# Reshaping a nanobody against a clostridial DUF1492 protein

The target is a DUF1492 domain-containing protein from Clostridium sp.

Target sequence: MTYQEKVKFLKRYQQIDMEINQLLLEKSEIFALGTKITPTYSNMPKGTGTSDKVQSTIEKLEAQENKINQKVDLLYKVKEDIEKTLYTVKDDTLRVLLRYRYINGLTWEKIAVNMHYTYQWVCKLHGEALRKLRVDSN

Starting nanobody, numbered sequentially along its chain: EVQLVESGGGLVQPGGSLRLSCTASGMIDSLRLMGWYRQAPGNQRELAATISNGGSAVYADSVKGRFTISRDKNTVYLQMNSLKPEDTAVYYCHLTLYSIGAGVQDYWGQGTQVTVSS

All structures and outcomes here are computed predictions, not laboratory measurements.

## CDR3 position 98 and the neighboring loops

Trial 1 makes the nanobody replacements Y98->W and I100->V in CDR3, and predicted binding is weaker. In the starting design, Y98 hydrogen-bonds to target D17 and lies against target I20, L24, V72, L75 and Y76, while I100 also meets target Y76. Bulkier tryptophan lacks tyrosine's hydroxyl and may fit poorly, but the variant cannot be placed reliably enough to tell.

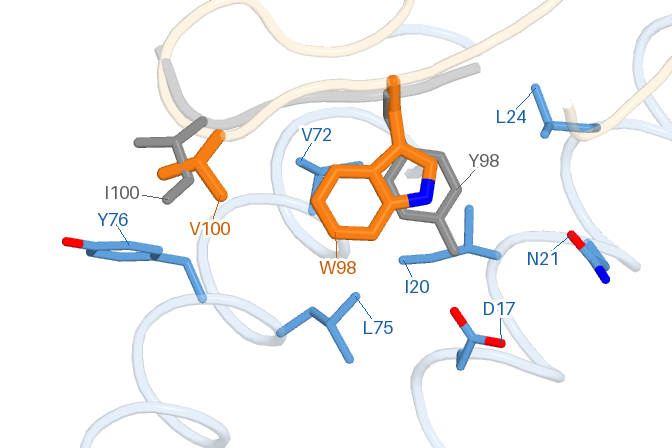
Y98->W and I100->V near target D17, V72 and Y76, with old side chains gray, new ones orange and target residues blue. Dashes in these pictures mark polar contacts in a single prediction; some don't hold up in repeat predictions, and the text doesn't count them.

Trial 2 pairs R32->G in CDR1 with Y98->T and is predicted to impair binding severely. R32 forms a salt bridge with target D17 and rests on target L24. No dependable pose emerges, but glycine cannot supply that charge, and threonine is probably too short to reach target D17.

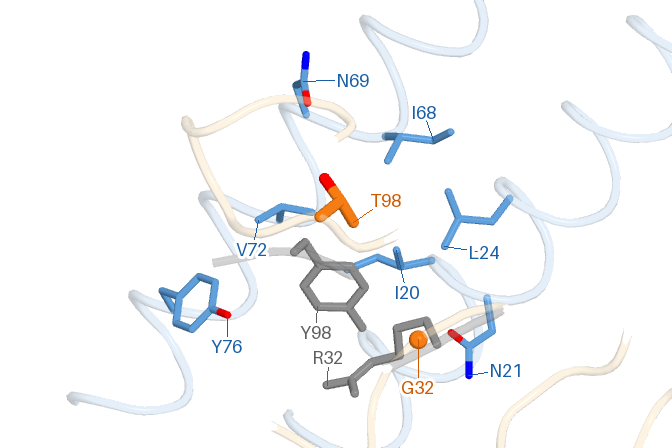
R32->G and Y98->T, overlaid on the earlier pose near target I20, L24 and V72.

Trial 3, T50->Y in CDR2 with Y98->H, is far inferior by the score. T50 only grazes target L25 and S28. Tyrosine might crowd that spot, while histidine brings a polar ring to the largely hydrophobic patch around target V72. With the variant's placement uncertain, both explanations are tentative.

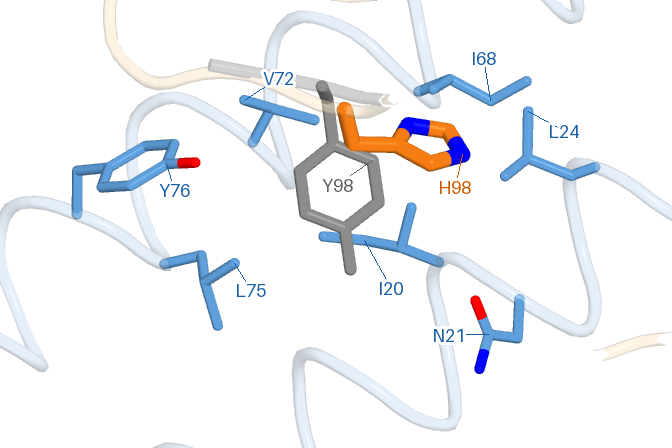
Y98->H, overlaid on the earlier pose near target I20, V72, L75 and Y76.

Trial 4 introduces L33->M in CDR1 and S56->M in CDR2, which together are predicted to diminish binding. L33 sits against target L24 and L25, and S56 skims target L25. Flexible methionines may fit these leucines less snugly, though no reliable structure shows it.

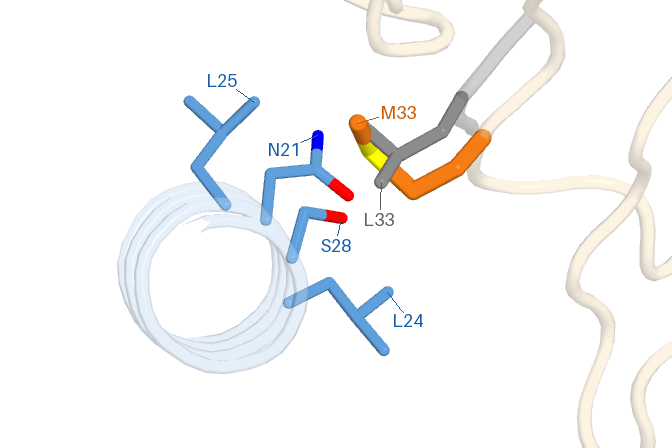
L33->M beside target L24, L25 and S28.

## CDR3 along the target helices

Trial 5 combines I100->V and V104->L in CDR3 and is inferior to the starting design by the score. V100 still meets target Y76, and L104 settles against target L24 and I68, which V104 only brushes. However, nanobody Y98 loses its backbone hydrogen bond to target Y76, which may outweigh the added packing.

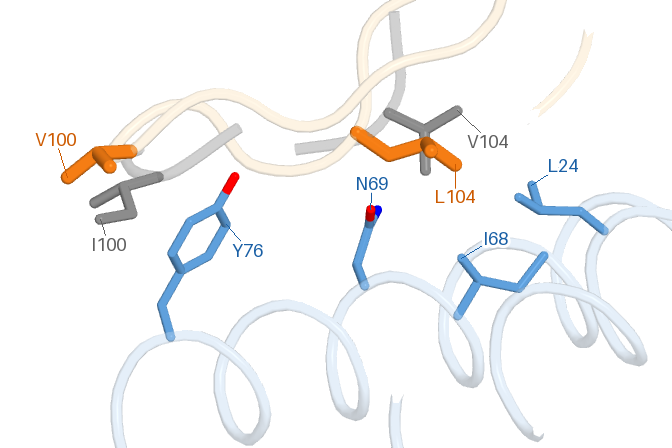
I100->V and V104->L with target L24, I68, N69 and Y76.

Trial 6, S56->E with D106->H, is predicted to improve binding. The longer E56 lies against target L25. In CDR3, D106 hardly reaches target K27, whereas H106 hydrogen-bonds to target K27 and E65. Removing a negative charge near that glutamate may also help, and framework E46 gains contact with target T35. Both replacements carry forward into the best design so far.

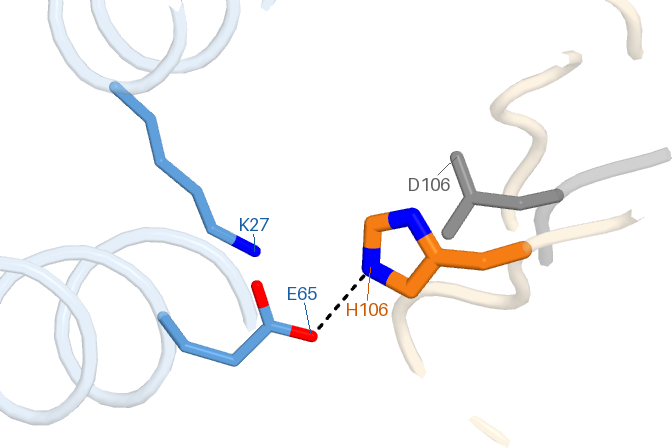
D106->H with target K27 and E65.

Trial 7 adds Y98->I and V104->L, and predicted binding is stronger. I98 keeps contact with target V72 but gives up target I20, L75 and the hydrogen bond to D17. Position 104 trades target E65 for L24, retaining target I68 and a backbone hydrogen bond to target N69. Nanobody R32 gains a hydrogen bond to target N21, so the loops may settle better despite the lost contacts. Both replacements are kept.

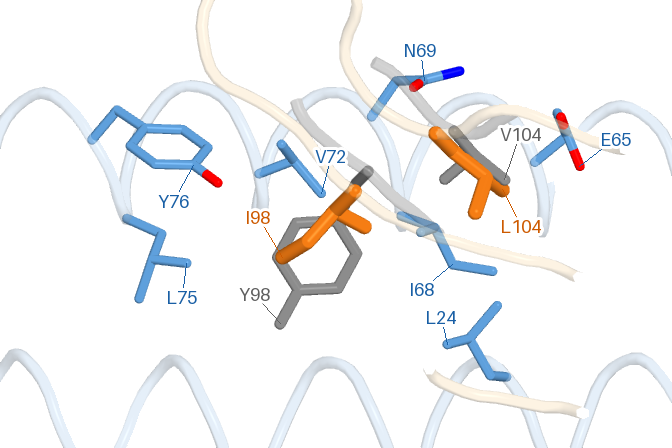
Y98->I and V104->L among target L24, I68, N69 and V72.

## Around target D17, N21 and Y76

Trial 8 makes R32->S and I100->L and is predicted to diminish binding sharply. In the best design so far, R32 engages target D17, N21 and L24, and I100 touches target Y76. The variant has no trustworthy pose. Serine's lack of reach and charge is a plausible cause, although the leucine may contribute.

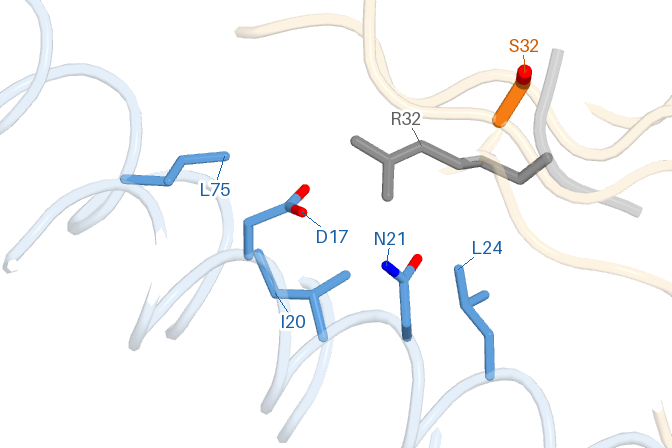
R32->S near target D17, N21 and L24.

Trial 9, N53->L with Y59->I in CDR2, leaves predicted binding about the same. N53 hydrogen-bonds to target N21 and Y59 grazes target A32, while neither new side chain holds a steady contact. That hydrogen bond thus appears dispensable here. The pair is not adopted.

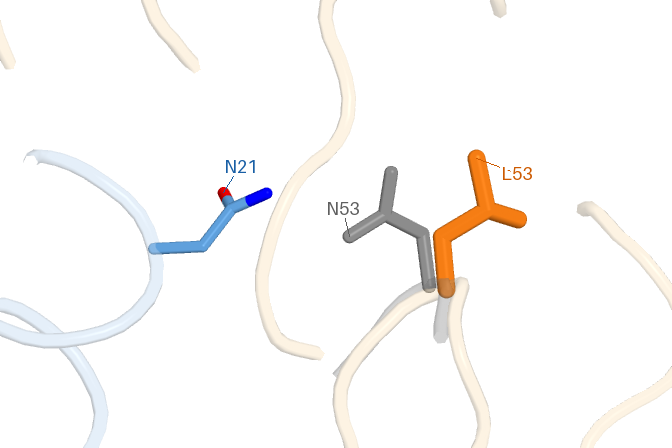
N53->L beside target N21.

Trial 10 brings L97->Q and I100->V into CDR3 and is predicted to boost binding. Position 97 has no lasting target contact before or after, and valine meets target Y76 as isoleucine does. Nanobody I98 gains packing with target Y76 and H106 with target E65, while L33 loses target L25. Direct contacts do not explain the gain, which may reflect a subtle loop adjustment. Both replacements are kept, so the pair rejected in trial 5 is now present in different surroundings.

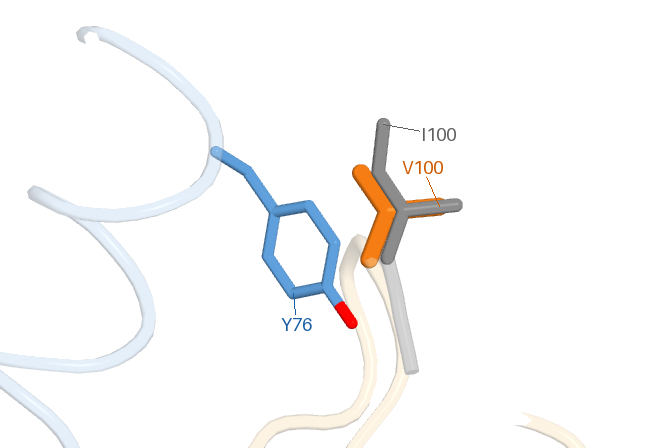
I100->V beside target Y76.

Trial 11 couples R32->G with T96->H in CDR3, and predicted binding is much weaker. Glycine removes the side chain that bonds to target D17 and N21, while histidine adds bulk where T96 lightly touches target L24. The new contacts cannot be modelled with confidence, and either replacement could be responsible.

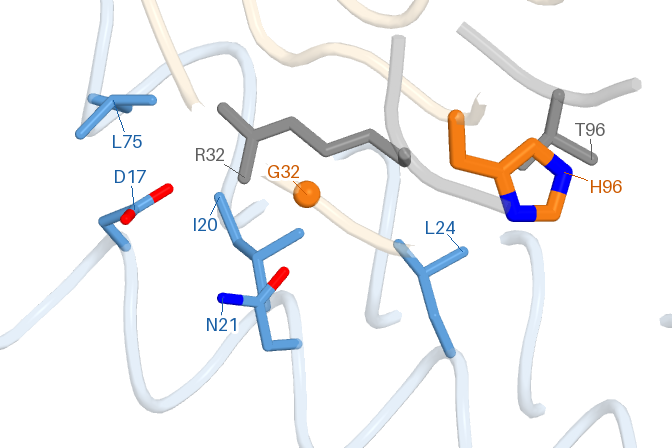
R32->G and T96->H near target D17, N21 and L24.

## Around target K27 and E65

Trial 12 restores two starting residues through I98->Y and H106->D and is far inferior by the score. Tyrosine regains its hydrogen bond to target D17 and its broad hydrophobic contact. Aspartate, however, loses histidine's hydrogen bond and packing with target E65, perhaps through charge repulsion, and nanobody L104 loses its backbone bond to target N69. Richer contacts at one position need not make a better interface.

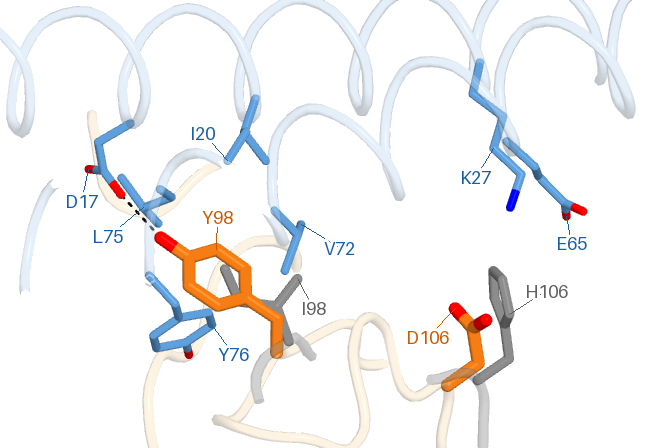
I98->Y and H106->D with target D17, K27, E65, V72 and Y76.

Trial 13, V58->D in CDR2 with H106->N, is predicted to impair binding greatly. V58 rests on target S28 and E29, whereas aspartate makes no stable contact and may be repelled by that glutamate. N106 merely brushes target K27 and E65, without histidine's hydrogen bond. Nanobody L47, N53 and E56 also lose contacts, suggesting a wider loosening.

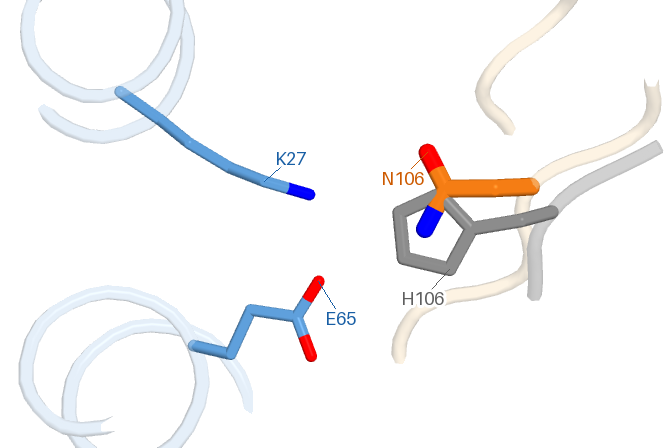
H106->N with target K27 and E65.

## CDR1 and CDR2 over target L24 and L25

Trial 14 introduces R32->Y and, in CDR2, S52->F, and predicted binding is far weaker. Y32 hydrogen-bonds to target D17 and packs broadly, while F52 covers target L24, L25 and S28, where serine only skims L25. Yet the salt bridge disappears, as do the hydrogen bonds from nanobody positions 32 and 53 to target N21. Added aromatic packing seems unable to make up for arginine, though the phenylalanine could itself be disruptive.

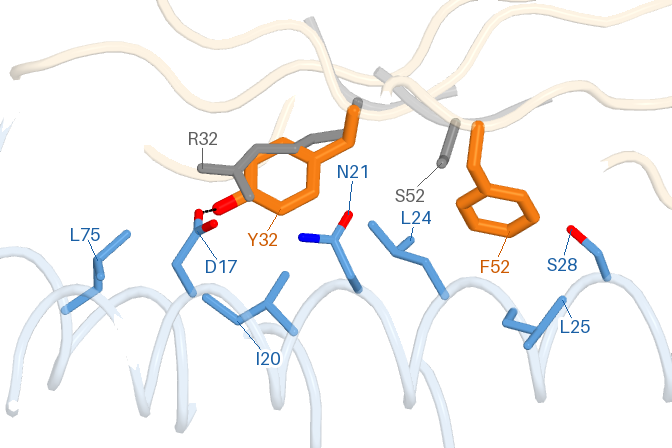
R32->Y and S52->F against target D17, N21, L24, L25 and S28.

Trial 15, L33->Y with S52->E, is greatly inferior by the score. L33 lies on target L24, and S52 sits at the edge of target L25. A larger ring and a new charge may both suit these leucines poorly, but the variant's pose is too uncertain to confirm this.

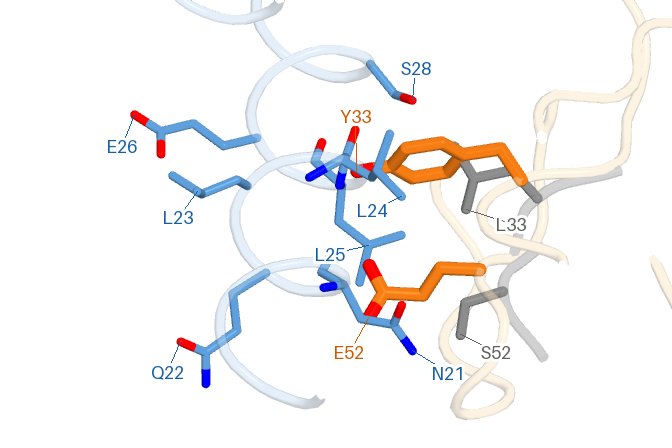
L33->Y and S52->E, overlaid on the earlier pose near target L24, L25 and S28.

## The latter part of CDR3

Trial 16 makes V100->F and L104->A, with essentially no change in predicted binding. Phenylalanine maintains contact with target Y76. Alanine loses leucine's packing against target L24, E65 and I68 but preserves the backbone bond to target N69. Nanobody I98 and H106 lose some packing while L33, S52 and T96 gain some, so the effects may cancel. The best design so far stands.

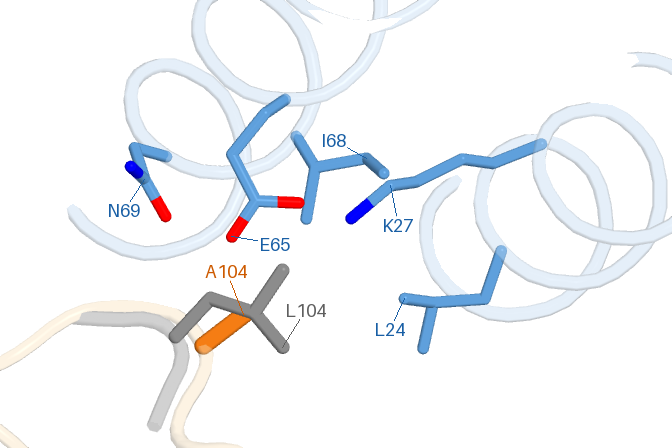
L104->A near target L24, E65, I68 and N69.

Trial 17 pairs V58->A with H106->R and is predicted to diminish binding. Alanine gives up valine's packing on target S28 and E29. Arginine forms a salt bridge with target E65 but brings its positive charge close to target K27, which may offset the attraction. Nanobody L104 also loses target L24 and its backbone bond to target N69. Neither replacement is kept.

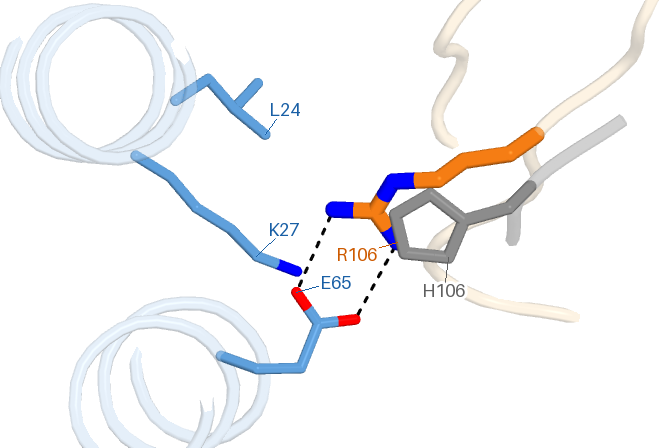
H106->R with target L24, K27 and E65.

## The interface as a whole

The best design overall comes from trial 10 and carries S56->E, L97->Q, Y98->I, I100->V, V104->L and D106->H. Its predicted binding is far stronger than that of the start, and its interface is modelled with moderate confidence.

Final sequence: EVQLVESGGGLVQPGGSLRLSCTASGMIDSLRLMGWYRQAPGNQRELAATISNGGEAVYADSVKGRFTISRDKNTVYLQMNSLKPEDTAVYYCHLTQISVGAGLQHYWGQGTQVTVSS

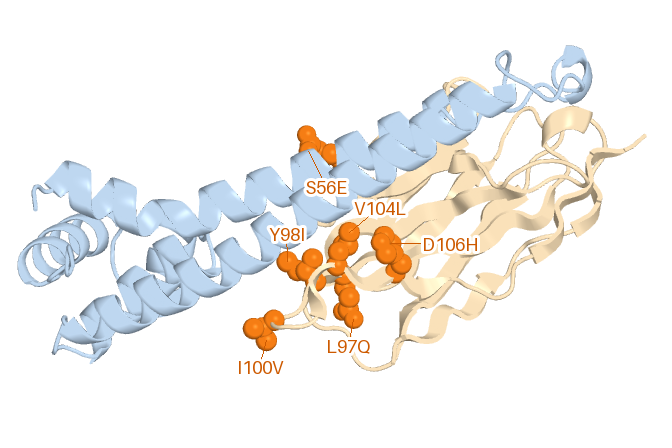
The final complex, with the target pale blue, the nanobody pale orange and side chains that differ from the start as orange spheres.

Because every trial changes two residues, preferences at single positions are inferences. The predictions favor arginine at nanobody position 32, pairing with target D17 and N21, and histidine at 106, which can hydrogen-bond to target E65 without placing a full charge beside target K27. Every variant that gives up either residue fares worse.

Around these polar contacts, the predictions favor medium-sized hydrophobic side chains: L33 on target L24, V58 on target S28 and E29, and I98 and V100 around target V72 and Y76. Framework Y37 and L47, never varied, cover target F31. Positions 53, 100 and 104 appear more tolerant, and at 104 the backbone bond to target N69 may matter more than side-chain size. The predictions argue against acidic residues at 58 or 106, arginine at 106, and larger side chains at 33, 50 or 52.